The site on this nucleotidyltransferase from Desulfosarcina ovata posed a problem of mixed chemistry. Its mostly helical surface set nonpolar side chains among lysines, arginines and acidic residues, so a binder had to cover the greasy patches without leaving nearby charges stranded away from water.

Target sequence: MDVTSISLNHQQVIDALVQVLDKDKRVAFAYLYGSIAIEGSGHDVDVAVYPRSGIDDASLCIDLRIELHKKIGIAPESFDIQNISGIIEKGDILALLYLRNVLEKGMILVNKEKVVHADFLERYGRKFRACESLMKELLT

The starting design, an 81-residue minibinder: MKKEERKKFIAELEAEEEYLKENSEFYAFLLKEALEDLEDDDDDSDDEEKIERILERLEEDYEASKKELEPAKKEIKKILR

Computed backbone of the complex, before any changes:
Amino acid sequence: MDVTSISLNHQQVIDALVQVLDKDKRVAFAYLYGSIAIEGSGHDVDVAVYPRSGIDDASLCIDLRIELHKKIGIAPESFDIQNISGIIEKGDILALLYLRNVLEKGMILVNKEKVVHADFLERYGRKFRACESLMKELLT
Amino acid sequence: MKKEERKKFIAELEAEEEYLKENSEFYAFLLKEALEDLEDDDDDSDDEEKIERILERLEEDYEASKKELEPAKKEIKKILR
Repeated sequence: MDVTSISLNHQQVIDALVQVLDKDKRVAFAYLYGSIAIEGSGHDVDVAVYPRSGIDDASLCIDLRIELHKKIGIAPESFDIQNISGIIEKGDILALLYLRNVLEKGMILVNKEKVVHADFLERYGRKFRACESLMKELLT
Repeated sequence: MKKEERKKFIAELEAEEEYLKENSEFYAFLLKEALEDLEDDDDDSDDEEKIERILERLEEDYEASKKELEPAKKEIKKILR
């Protein structure tokens, strides 16, 4: 079998993402977004990951890229994995626009903690509402 | 008011209405996503109760966004009449 010439389709990438993310006990929920989520094509795989509370997540994104490479042979540099745990509270307007794109145009890959995910949506909604007038001014 | 000035003013009101409509649709999206968390919940009643309280807060945000939209719609209809 010639693995160096294998072209993976989108479903194979999604299946591998779900398996790796589901197995990693540090992950609460995760989204696929970007061109592969919207268009079904592209070389970069964009993933947003929300870790469970109370865990050491310092190496989480790097570890996930390594596990994905081991599983499906795609170069680790092709995965853009972002830890989004603090982004609502620390984020500026650009972070809020990033998250809106993830939520509206992405797809959920795993959701292992329903309360954590619902709380994230509510916290984002509150922050977005508080920043609406500033966003409107930037567009004028 | 000159004709061109009135057209510009109406266009500004229509842009404001569209902005508020898109925001209201976004809150509805967030509410829908959180409802799916409730529907996927298993038999853990503590999680269900927590999600229901979160839904109530999301519903408040959605209803507030709708109330902001209704006065803008009325103002545009009044001008276009």

Every structure and effect described here came from computer prediction, and none was measured.

## Variant 1: Two tyrosines and an aspartate

Y19W, Y27R and D61E together sharply reduced predicted binding. In the starting design, binder Tyr19 and Tyr27 hydrogen-bonded to the target backbone, Tyr27 lay against target Gly125, Phe128 and Arg129, and binder Asp61 formed a salt bridge with that arginine. An arginine at position 27 may have been repelled by it, but the variant could not be placed reliably, leaving the cause open.

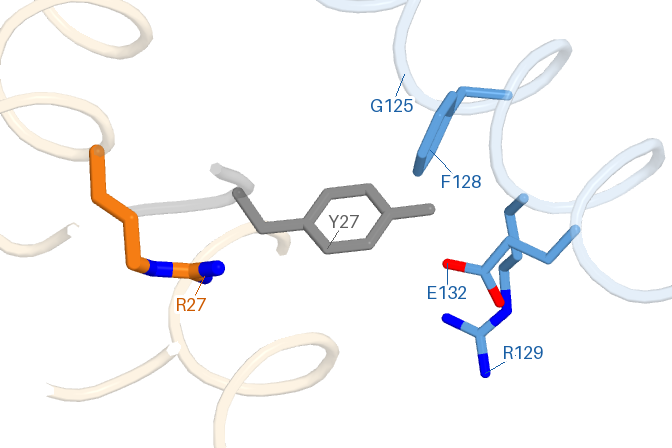
Y27R overlaid on the parent pose near target Gly125, Phe128, Arg129 and Glu132, with the old side chain gray, the new one orange and target residues blue. The close-ups each come from a single predicted structure, whose polar contacts are dashed; the text counts only contacts that most of the models share.

## Variant 2: Positions 30, 33 and 57

Predicted binding fell steeply with L30M, E33A and R57H. Binder Leu30 and Glu33 had only grazed the target, near its Leu121, while binder Arg57 had formed a salt bridge with target Glu122. Histidine, shorter and usually neutral, would struggle to replace that pairing, though no trustworthy pose emerged to test the idea.

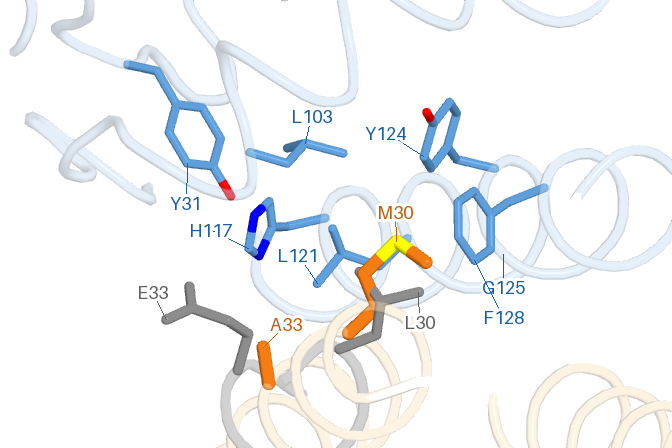
L30M and E33A near target Leu103, Leu121 and Tyr124.

## Variant 3: Methionine at 54

I54M reduced predicted binding. Binder Ile54 had rested on target Ala118, Asp119 and Glu122, and methionine kept only the first two contacts. Binder Tyr27 also lost its hydrogen bond to the backbone of target Arg129. The longer side chain may have fitted poorly against this stretch of target helix.

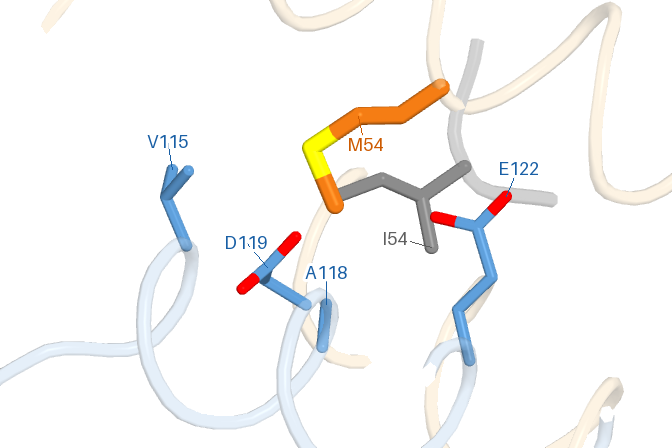
I54M beside target Ala118, Asp119 and Glu122.

## Variant 4: The first helix and the loop

The combination of E33Q, A34V and D43L improved predicted binding. Binder Gln33 settled against target Leu121, which the glutamate had hardly reached, and binder Val34 touched both Ala118 and Leu121, where alanine had met only Ala118. In the binder's loop, Leu43 gained contact with target Lys114, and Asp40 formed a salt bridge to the same lysine.

Shedding a charge and adding carbon beside an exposed leucine plausibly helped, although no mutation could be credited individually. All three were carried forward in the parent sequence.

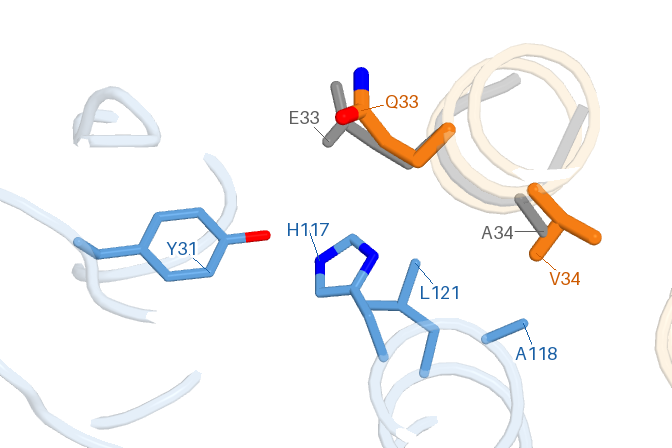
A34V and E33Q near target Tyr31, His117, Ala118 and Leu121.

## Variant 5: A hydroxyl at 29

With F29Y, predicted binding was essentially unchanged. The binder's tyrosine kept phenylalanine's contacts with target Leu103 and Glu104 and added a hydrogen bond to the Leu103 backbone. Meanwhile, binder Tyr19 lost one to target Glu132. A new hydrogen bond often just replaces one with water, which may explain the lack of gain.

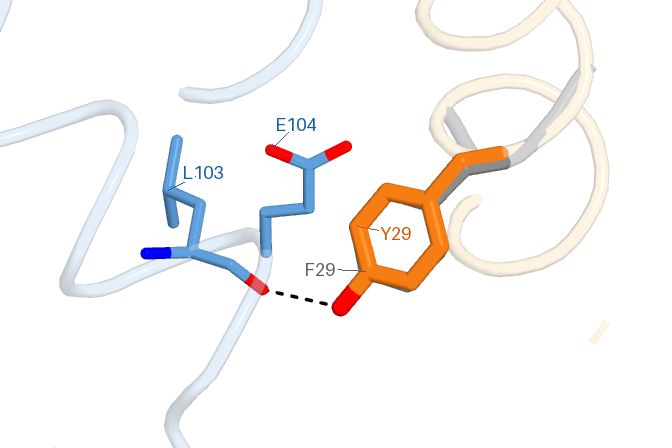
F29Y next to target Leu103 and Glu104.

## Variant 6: One smaller side chain, two larger

Y19A, V34Y and I54R brought a large reduction in predicted binding. Binder Ala19 gave up the tyrosine's contact with target Glu132. Binder Tyr34 added hydrogen bonds to the target backbone, and binder Arg54 made salt bridges with target Asp119 and Glu122.

Despite these additions, binder Asp37 lost its packing against target His117 and its bond to the Ala118 backbone. Two bulky residues facing that small alanine may have shifted the helices out of fit.

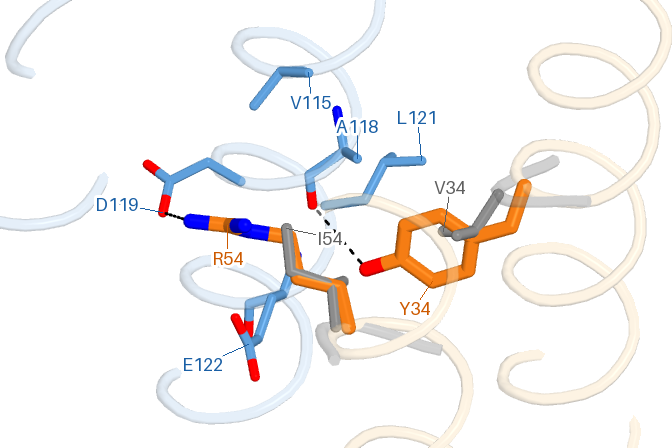
I54R and V34Y around target Ala118, Asp119, Leu121 and Glu122.

## Variant 7: A ring at 57

On its own, R57F greatly reduced predicted binding, and the variant had no dependable pose. Binder Arg57 had paired with target Glu122 while sitting near the like charge of target Arg126. A rigid, nonpolar ring could pair with neither and was probably a poor match for such charged surroundings.

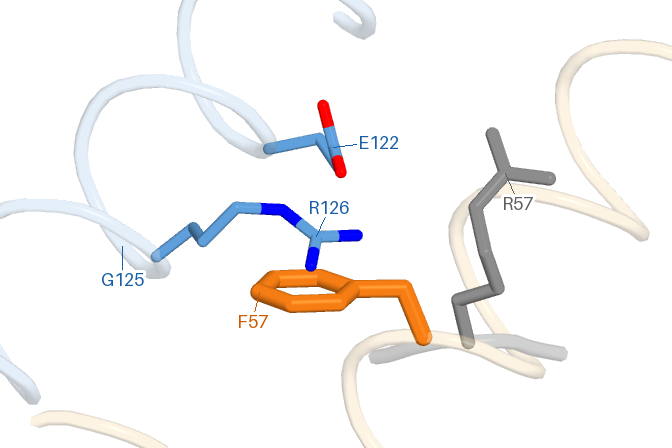
R57F near target Glu122, Gly125 and Arg126.

## Variant 8: A tyrosine and two basic swaps

Predicted binding was much reduced by L30Y, K50R and R57K. In the parent sequence, binder Leu30 touched target Leu121, Lys50 touched target Val115, and Arg57 paired with target Glu122. Both basic swaps preserved charge, making crowding by Tyr30 one suspect, but the binder's placement was too uncertain to separate the effects.

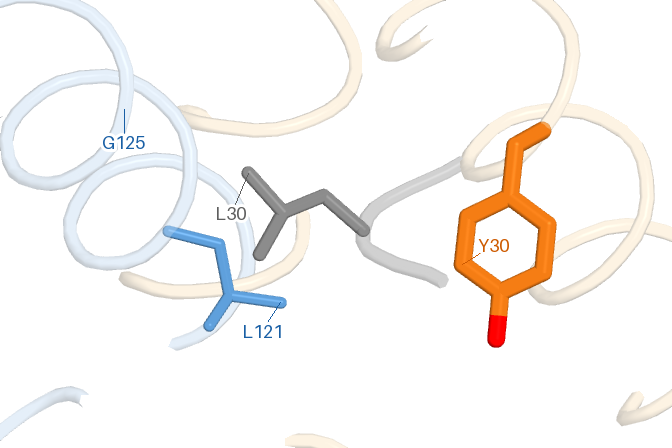
L30Y overlaid on the parent pose, beside target Leu121 and Gly125.

## Variant 9: Alanine at 16

E16A left predicted binding about the same. Binder Glu16 had formed a salt bridge with target Lys136, whereas alanine made no lasting contact. That ion pair at the edge of the interface apparently contributed little, as is common when water can reach both charges.

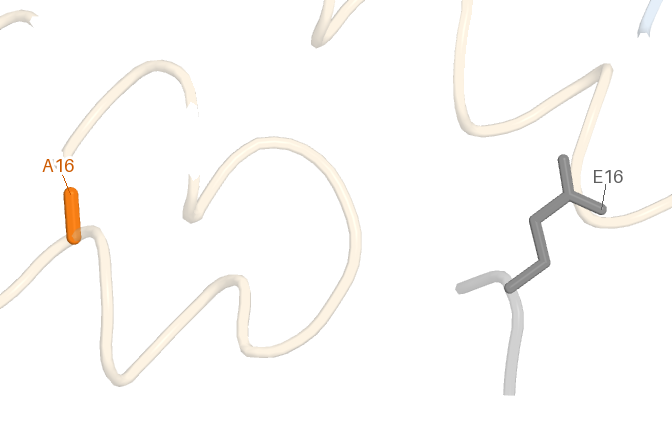
E16A with the old binder overlaid on the new pose, and no target residue close enough to draw.

## Variant 10: Isoleucine at 29

Predicted binding improved with F29I. Binder Ile29 kept the contact with target Glu104 but let go of Leu103. Nearby, the backbone of binder Glu22 gained a hydrogen bond to target Arg100, and binder Asn23 came against target Phe128, though other contacts were lost.

The local contacts alone did not explain the gain; perhaps removing the ring let the first helix settle differently. Ile29 joined the parent sequence.

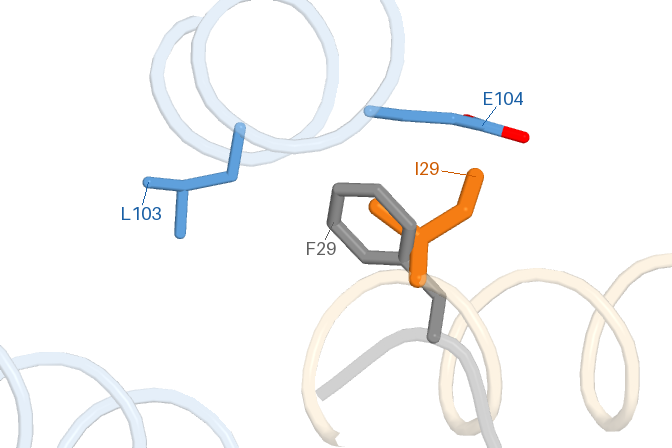
F29I next to target Leu103 and Glu104.

## Variant 11: Moving charges along the first helix

Together, Y19R, Y27D and D37V reduced predicted binding. Two salt bridges appeared, from binder Arg19 to target Glu132 and from binder Asp27 to target Arg129, although Arg19 also lay near the like charge of target Lys136.

Binder Asp37 had hydrogen-bonded to target Asn111, His117 and the Ala118 backbone, while valine merely touched target Lys114. Losing that network may have outweighed the new ion pairs.

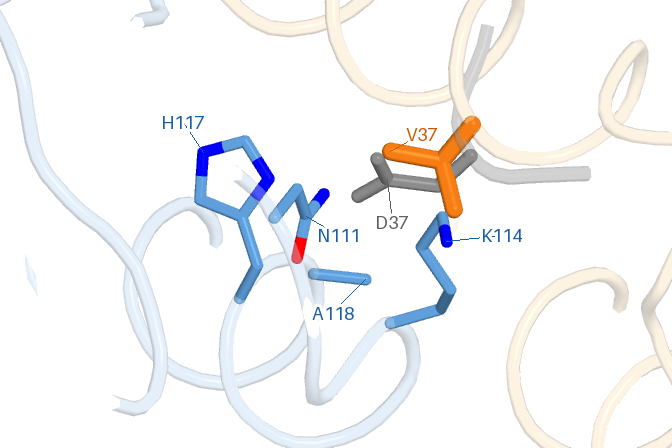
D37V among target Asn111, Lys114, His117 and Ala118.

## Variant 12: Positions 19, 33 and 57

Y19N, Q33K and R57E made no appreciable difference to predicted binding. Binder Asn19 only brushed target Lys136, which tyrosine had lain against. In this parent sequence, binder Gln33 hydrogen-bonded to target Tyr31, His117 and the Leu103 backbone; lysine kept the backbone bond and the packing on target Leu121.

Binder Glu57 traded the salt bridge with target Glu122 for one with Arg126. With a partner of each sign available, this position seemed able to take either charge, at least in this combination.

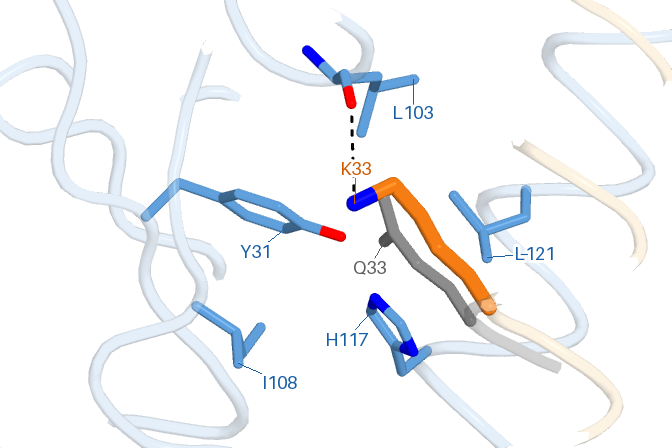
Q33K among target Tyr31, Leu103, His117 and Leu121.

## Variant 13: Two alanines and the C-terminus

With I54A, E59A and R81N, predicted binding improved. Binder Ala54 still touched target Ala118 and Glu122 but no longer Asp119, and binder positions 59 and 81 made no steady contact before or after. Hydrogen bonds returned between binder Asn23 and target Glu132, and between binder Tyr27 and the backbone of target Gly125.

A small residue at 54 may have let the helices sit more comfortably, consistent with the methionine and arginine variants, though this mutation was never isolated. The parent sequence took on all three.

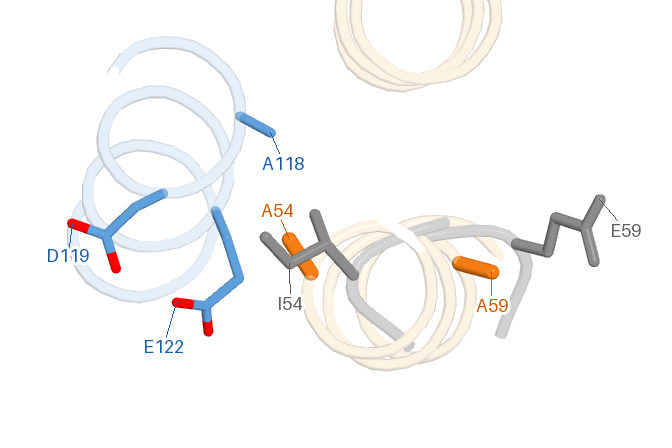
I54A and E59A, with target Ala118, Asp119 and Glu122.

## Variant 14: Leucine at 37

D37L alone reduced predicted binding. The binder's leucine lay against target Lys114, His117 and Ala118, but could not make aspartate's hydrogen bonds to Asn111, His117 and the Ala118 backbone. Since the two side chains have similar shapes, the result suggested that this spot needed the polar group.

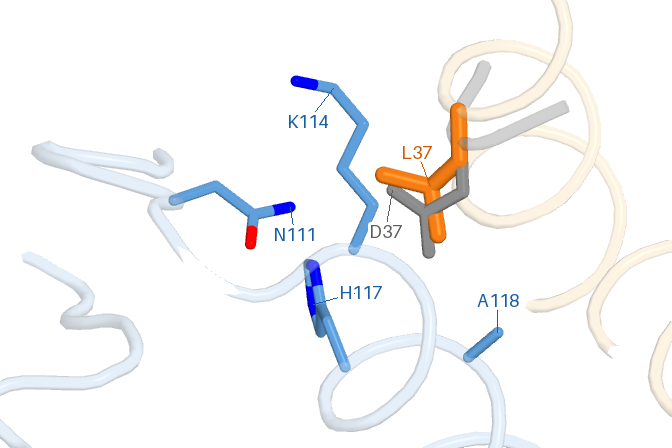
D37L among target Asn111, Lys114, His117 and Ala118.

## Variant 15: Positions 26, 29 and 37

A large drop in predicted binding followed F26Y, I29V and D37L. Binder Phe26 had nestled among target Arg100, Leu103, Glu104, Tyr124 and Phe128; tyrosine gained a bond to the Arg100 backbone but lost Leu103. Binder Val29 scarcely reached target Glu104, and Leu37 again lacked aspartate's hydrogen bonds. The drop exceeded that for D37L alone, suggesting an added cost from one or both of the other mutations.

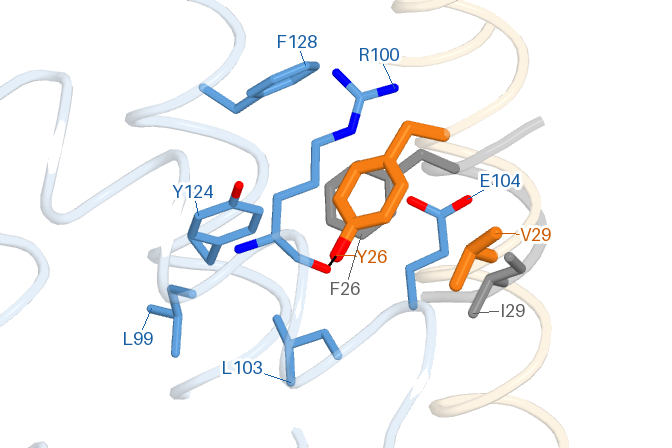
F26Y and I29V near target Arg100, Leu103, Glu104, Tyr124 and Phe128.

## Variant 16: A longer acid at 47

Predicted binding held steady with D47E. Aspartate and glutamate at this binder position both leaned on target Val115, so the extra methylene altered neither the charge nor the partner.

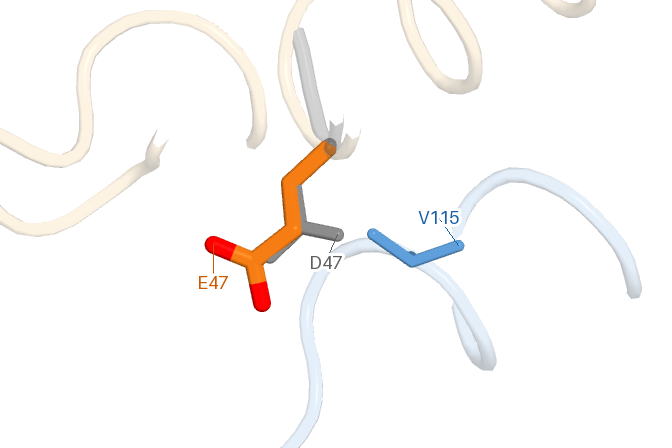
D47E beside target Val115.

## Variant 17: Positions 26, 33 and 68

F26Y, Q33L and E68Y strongly reduced predicted binding. Binder Tyr26 retained only target Arg100 and Phe128 from phenylalanine's neighbors. Binder Leu33 still touched target Leu121 but lost glutamine's hydrogen bonds to Tyr31 and the Leu103 backbone. Binder Tyr68 removed a like-charge pairing with target Glu132 and reached target Lys136, but any benefit was apparently outweighed by the losses along the first helix.

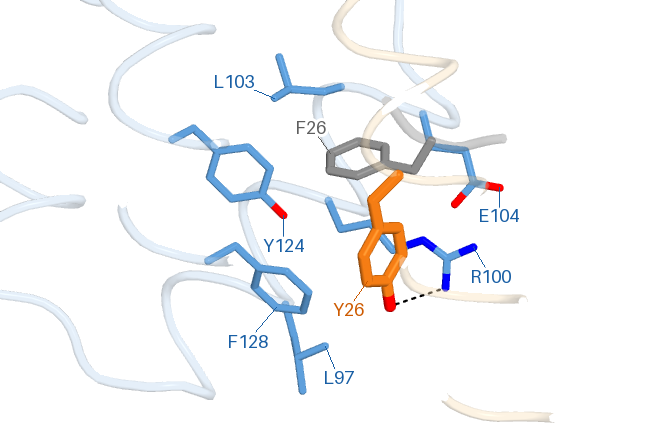
F26Y near target Arg100, Leu103, Glu104, Tyr124 and Phe128.

## What the predictions favored

The best design was variant 13, carrying F29I, E33Q, A34V, D43L, I54A, E59A and R81N. Its predicted binding was greatly improved over the start, and its interface was modelled with confidence.

Its sequence: MKKEERKKFIAELEAEEEYLKENSEFYAILLKQVLEDLEDDDLDSDDEEKIERALERLAEDYEASKKELEPAKKEIKKILN

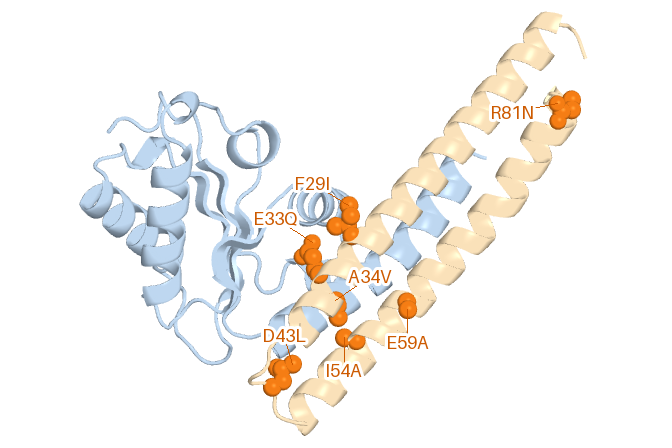
The complete final complex, with the target pale blue, the binder pale orange and side chains that differ from the start as orange spheres.

Along the binder's first helix, the predictions favored phenylalanine at 26, beside target Tyr124 and Phe128, and tyrosine at 27, against target Gly125. Moderate-sized aliphatic residues suited 29, 30 and 34, with isoleucine at 29 beating both aromatics. Position 33 did well with a long polar side chain able to lie on target Leu121 and bond to the Leu103 backbone. Aspartate at 37, linking target Asn111, His117 and Ala118, had direct support from a single mutation.

On the second helix, the predictions favored alanine at 54 and arginine at 57, between target Glu122 and Arg126. Glutamate was tolerated at 57 in one combination, though charge alone did not rescue the lysine variant. Binder positions 16 and 47 accepted the changes tried.

The choices to avoid were nonpolar residues at 37, a ring at 57 and long side chains at 54. Tyrosine at 26 and bulk at 30 or 34 were also suspect, though only tested alongside other mutations. Overall, the predictions favored a compact fit that preserved the hydrogen bonds around target His117, and extra salt bridges did not make up for disturbing it.